# A minibinder against an HD domain-containing protein from Prevotellaceae

A lysine, set on a loop just ahead of two consecutive prolines, marks one end of the site on this HD domain-containing protein from Prevotellaceae. The other end is a patch of aromatic and small hydrophobic side chains bordered by polar ones. All structures and binding effects described here are computed predictions, not experimental findings.

Target sequence: MNRTQRLSQRVIEYYADNAPVASQIMHTQSVAHFARLIAETEGLDNKTCEMMEEAAWLHDIGCPPARQKYGDSKPPHQECEGKRMVHEWLDNDPDFTAKETSWLADAVGGHHRVTEAHRLHFEPLFEADLIVNLFEGYYKPDMAQHFVNSGAVSTSTGLALFEKLFGAK

Starting binder, 80 residues: FVEDLDDEERNAYIYSSAYLRNGADASPAERREELEELRALVEQGGPVARRIARRVLENAHRKREIDDEFYRQALAVIEA

Here is the predicted structure of the unmutated complex.
Amino acid sequence: MNRTQRLSQRVIEYYADNAPVASQIMHTQSVAHFARLIAETEGLDNKTCEMMEEAAWLHDIGCPPARQKYGDSKPPHQECEGKRMVHEWLDNDPDFTAKETSWLADAVGGHHRVTEAHRLHFEPLFEADLIVNLFEGYYKPDMAQHFVNSGAVSTSTGLALFEKLFGAK
Amino acid sequence: FVEDLDDEERNAYIYSSAYLRNGADASPAERREELEELRALVEQGGPVARRIARRVLENAHRKREIDDEFYRQALAVIEA
């Protein structure tokens, strides 16, 4: 298995022990697919696309400890927990460099913030999470047009997907 | 308005709009969750987030996208 597949297996096994099991896995898997698809279509290099997929696999791992610690997984709580966990998981993993681990931790730690998406260049992950949240009904369907109009979706690929999937242009 | 926002203002605009729309036709429990999301947003973003969230709230209320009770609850959160 390559390191991304190994990481995805670790995340799946982690969610298997932390309810809700199926919805967390299906959400994460869907975000990872769309994040990589957007990154590849935008023409980003292969390492960046790999890390975009890995950030997507990791992005919500902070939700279970946030719920345990705070009684909720609101963005500040889950992002803080997720960032810490990425370091705990990957700091001693020889397959990940310190720079790679730091970027993944920072992306997880800011994945609900468009400012961080632009600063760290994880727009494909940010847009993928919006797509999947719209599919899941976390946002009402008409929010798709708001995400386009507000600039939350900024990549050419993301904008094309929003038009095709949701009619937002 | 939106095209003139910097990234910090845009972030507040994106998420305050989302929380208010999610809560518009929601149960009281779901509204409470959206209000806590709004609280976290404005506490993190400070005066900038409060200013943008208030403008979004006033616009949604004027357009009748939210009822008077939810408007009052959201305003209290933003101004706290």

The binder's first helix lies along the patch, near target V114, F147 and S150, while its second helix faces the lysine, target K74. Each variant makes its substitutions in the running best, initially the starting binder, and is compared with it.

## The lysine and the hydrophobic patch

As for E33D, the binder is predicted to end up binding about as well as before. Either acid only grazes target K74 from the second helix, so shortening it changes little locally. Binder I14 gains a backbone hydrogen bond to target H146, but the substitution is not kept.

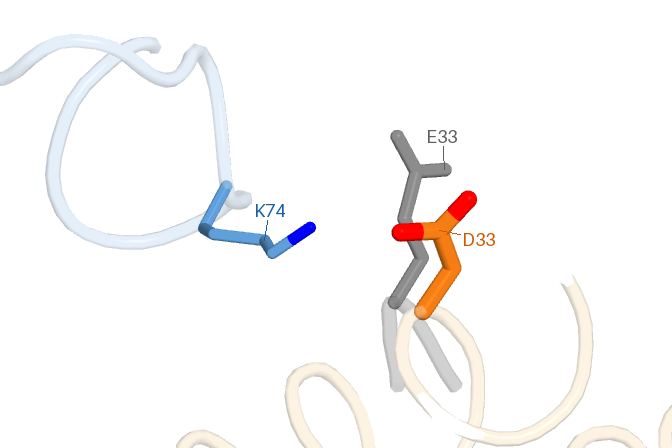
E33D beside target K74, with the old side chain in gray, the new one in orange and target residues in blue. Dashes in these pictures mark polar contacts in a single prediction; only those that persist from model to model count as bonds in the text.

Introduced into this binder, I14L+S17M+E33W is a predicted setback, and the model cannot place the variant reliably. Binder I14 originally rests against target V114, F147 and A152, whereas S17 and E33 only brush the target. Losing isoleucine's shape may matter, but the added bulk at the other positions could also be responsible.

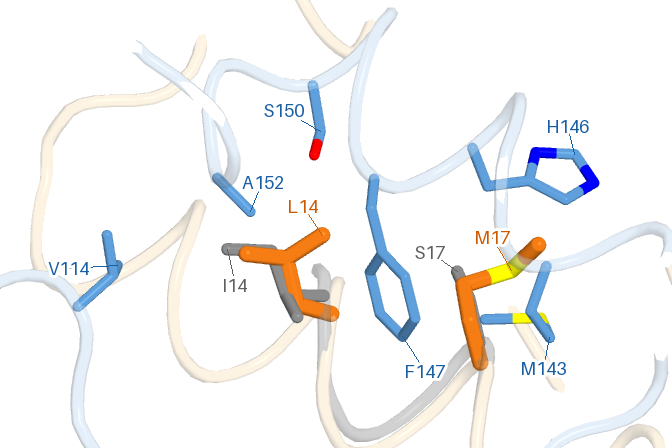
I14L and S17M near target V114, M143, F147 and A152.

The A18M variant is predicted to show weaker binding than the running best, and it has no dependable pose. The first-helix alanine lies against target Y139, probably with too little room for methionine.

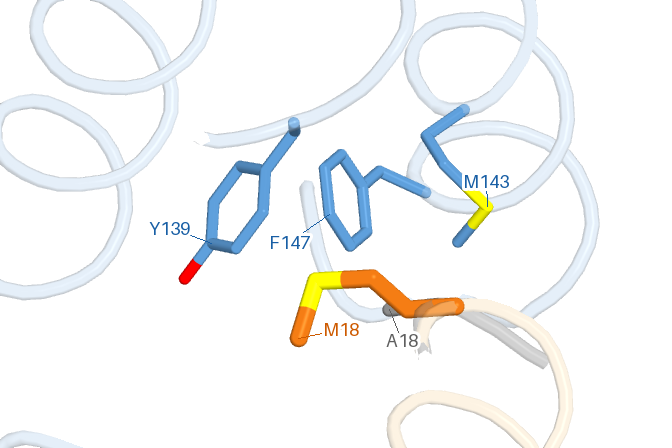
A18M with target Y139, M143 and F147.

## The start of the first helix

With E8R+R10G+Y13S, the binder is expected to end up binding far worse, with no settled placement. Binder R10 and Y13 both lean on target S150 in the running best, and R10 hydrogen-bonds to its backbone, while E8 just skims target T115. Stripping those side chains, introducing a helix-weakening glycine and reversing a charge could each contribute.

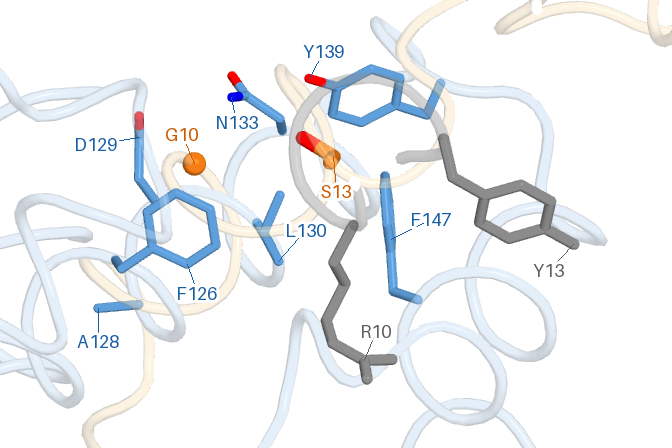
R10G and Y13S overlaid on the earlier pose, with target F126, L130, Y139 and F147.

On its own, R10Y is a large predicted setback, leaving the pose uncertain. Arginine lies along target S150 and G151 and donates a hydrogen bond to the S150 backbone. A rigid tyrosine probably cannot reproduce that reach and geometry.

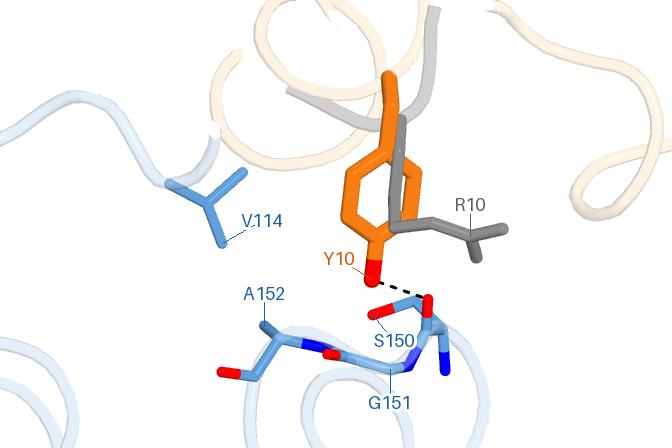
R10Y with target V114, S150, G151 and A152.

The R10A+S17N+E36R variant is expected to show weaker binding, and it too lacks a reliable placement. Alanine cannot supply arginine's hydrogen bond, although E36R also puts a positive charge near target K74 and S17N alters a marginal contact with target M143. The starting binder remains the running best.

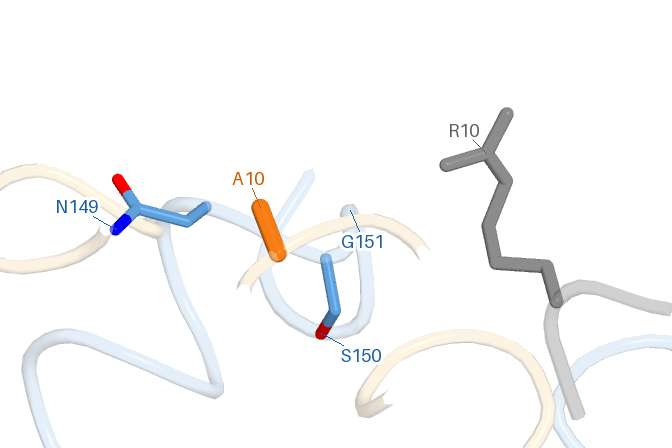
R10A overlaid on the earlier pose, with target N149, S150 and G151.

## The lysine loop and the aromatic residues

As for E37D, the binder is predicted to end up binding far better, and this becomes the running best. Glutamate both packs against target K74 and forms a salt bridge with it, while aspartate keeps just the salt bridge. On the first helix, binder Y13 gains a hydrogen bond to target H146 and R10 reaches target A152, though R21 leaves target M143. The shorter acid may let the whole binder seat differently.

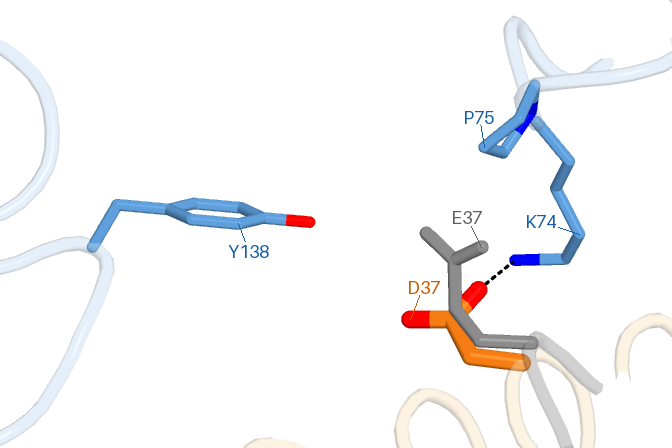
E37D with target K74, P75 and Y138.

Introduced together, Y15W+R21Y+A40L is a predicted improvement and is carried forward. Binder W15 retains tyrosine's hydrogen bond to the target H112 backbone and extends over target F126, Y139 and F147, an aromatic surface suited to a larger ring. On the second helix, L40 reaches target K74, P76 and H77, where alanine makes no lasting contact. Binder Y21 gives up arginine's salt bridge with target D142, and the Y13 bond to target H146 also goes. The added nonpolar packing may outweigh these losses, but no substitution can be credited individually.

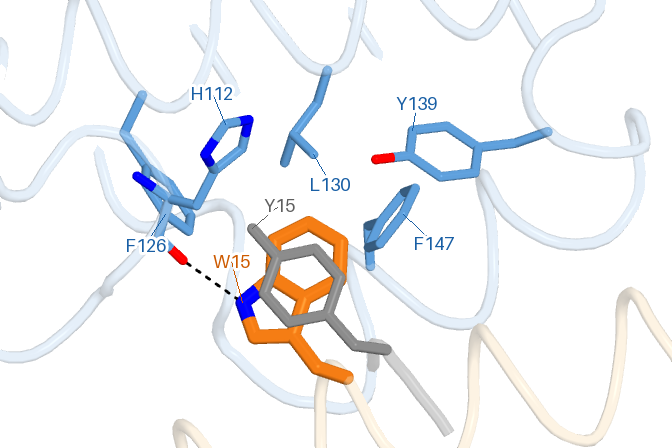
Y15W with target H112, F126, L130, Y139 and F147.

## The middle of the first helix and its flanks

The S17D variant is predicted to show far weaker binding than the running best, and its pose is unresolved. Serine makes only glancing contact with target H146, so the contacts do not explain the drop.

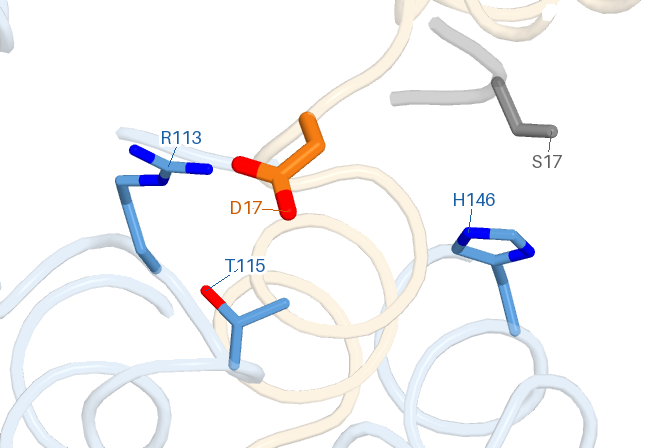
S17D overlaid on the earlier pose, with target R113, T115 and H146.

With D7N+I14V+L40F, the binder is expected to end up binding far worse. Binder N7 still meets target T115, and F40 has the same partners as leucine. The smaller V14 keeps target F147 and A152 but loses target V114 and the backbone hydrogen bond to H146. Binder N11 also slips off target R113, and W15 off target F147. A looser fit at the patch is plausible, though the causes cannot be separated.

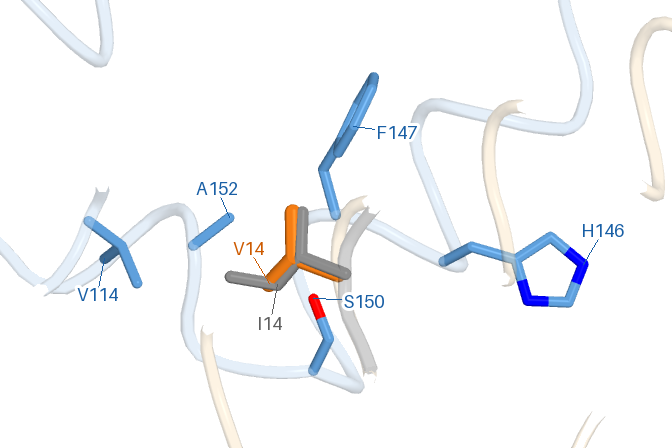
I14V with target V114, H146, F147 and A152.

Introduced alone, I14F is a large predicted setback, with no trustworthy pose. Every variant that replaces this isoleucine fares worse, which suggests that the space among target V114, F147 and A152 selects for shape as well as hydrophobicity.

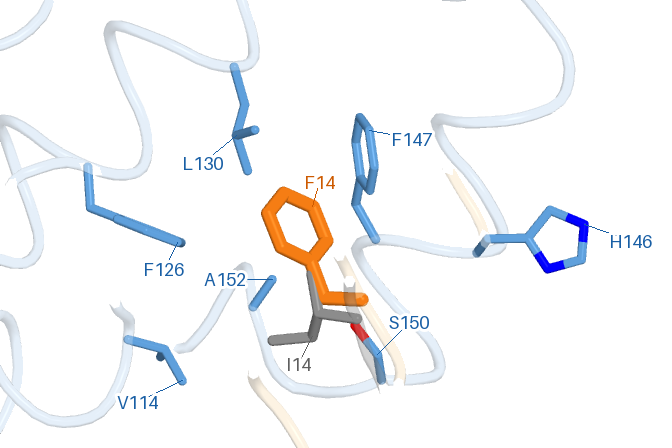
I14F with target V114, F126, F147 and A152.

The E8D variant is expected to bind on par with the running best, and it is not adopted. Both acids sit at the fringe of the interface, hardly reaching target T115.

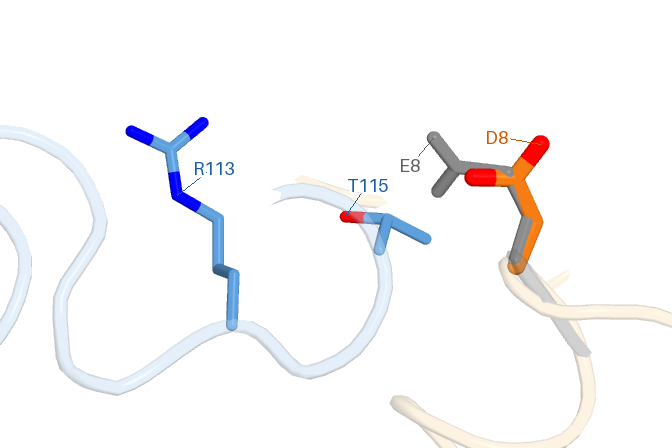
E8D with target R113 and T115.

## The polar rim and the proline pair

As for F1M+S17D+E33D, the binder is predicted to end up binding better, making this the running best. Position 1 has no persistent target contact with either residue. Binder D33 preserves the salt bridge and backbone hydrogen bond that E33 by now makes with target K74. Binder D17 packs against target H146 and hydrogen-bonds to it, A18 gains target M143, and Y21 engages target K140, while W15 loses target Y139. S17D alone is strongly unfavorable in the same background, and E33D alone is neutral in the starting binder, so the gain seems to depend on the combination.

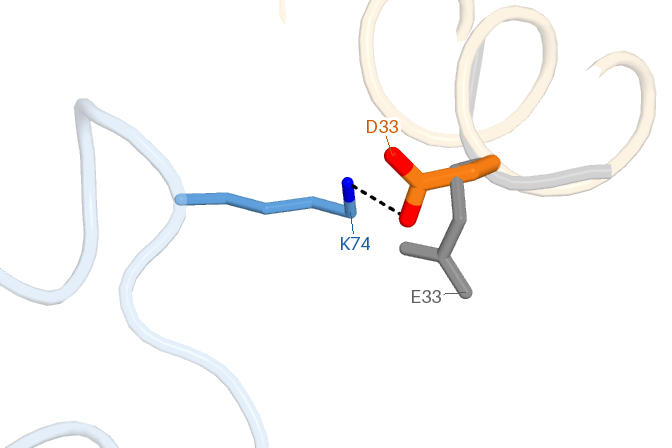
E33D with target K74.

Introduced into this binder, N11F is a large predicted setback and yields no convincing pose. The first-helix asparagine fits against target R113 and V114 and hydrogen-bonds to the V114 backbone. Phenylalanine cannot make that bond and may crowd the site.

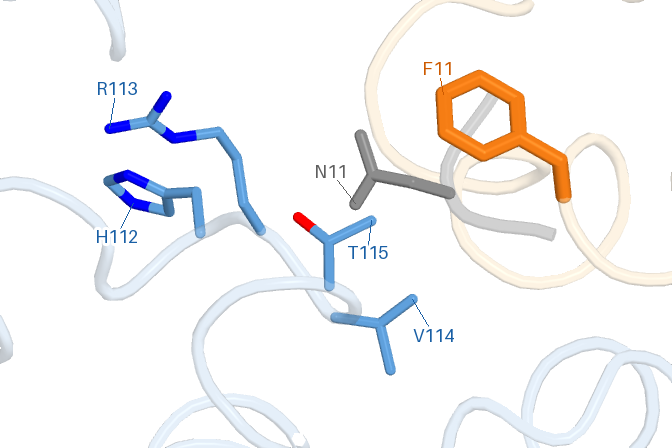
N11F overlaid on the earlier pose, with target H112, R113, V114 and T115.

The L40F variant is predicted to show far weaker binding, and its placement is uncertain. Leucine nestles against target K74 and P76, where a broad, rigid ring may fit poorly. L40F could therefore also account for some of the loss with D7N+I14V+L40F.

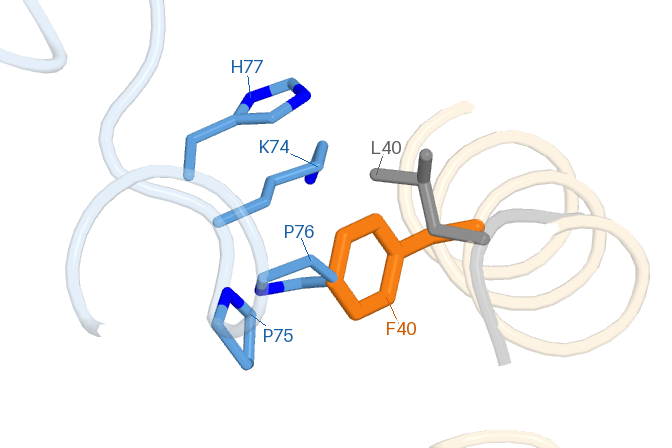
L40F overlaid on the earlier pose, with target K74, P75, P76 and H77.

With D17Q+Y21E+D33R, the binder is expected to end up binding worse. Binder Q17 still touches target H146 but lacks the hydrogen bond. Binder E21 replaces tyrosine's hydrogen bond to target D142 with a like charge nearby, and R33 forfeits the salt bridge to target K74. Binder D25 also loses its salt bridge with target K140. Poorer charge matching is a likely cause, though each substitution's share is unknown.

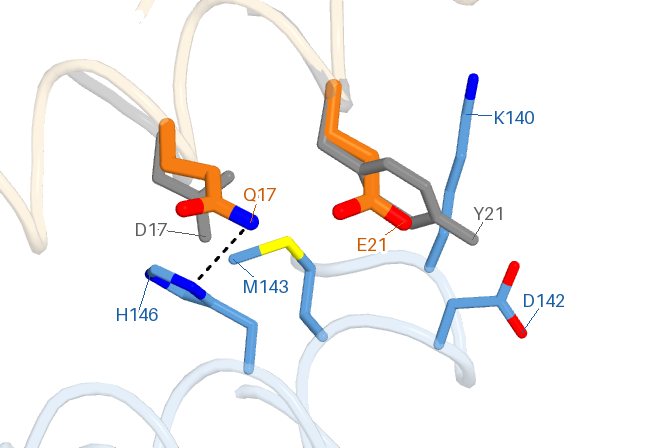
Y21E and D17Q with target K140, D142, M143 and H146.

## What the site asks of a binder

The best design overall carries F1M+Y15W+S17D+R21Y+E33D+E37D+A40L. It is predicted to bind far better than the starting binder, with a confidently modelled interface.

Final sequence: MVEDLDDEERNAYIWSDAYLYNGADASPAERRDELEDLRLLVEQGGPVARRIARRVLENAHRKREIDDEFYRQALAVIEA

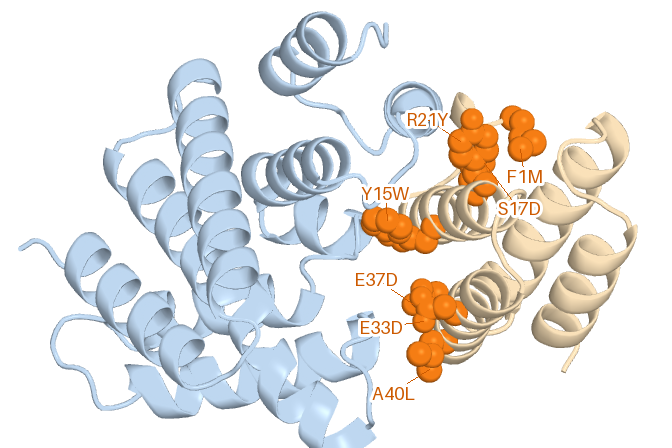
The whole final complex, with the target in pale blue, the binder in pale orange and side chains that differ from the start as orange spheres.

On the first helix, the predictions favor R10 and N11 as hydrogen-bond partners for the backbone of target S150 and V114, isoleucine at 14 against the hydrophobic patch, and a small residue at 18. W15 over the target's aromatic rings and Y21 beside target K140 and D142 also appear to suit the site, although both enter as part of a combination. D17 pairs with target H146, but is favored only alongside F1M+E33D.

Around target K74, the predictions favor acids at binder positions 33 and 37, with aspartate at 37 the clearest single gain, and leucine at 40 against target P76. They disfavor the aromatic replacements tried at 10, 11, 14 and 40, and methionine at 18. On weaker evidence, they also argue against positive charge near target K74 and negative charge near target D142.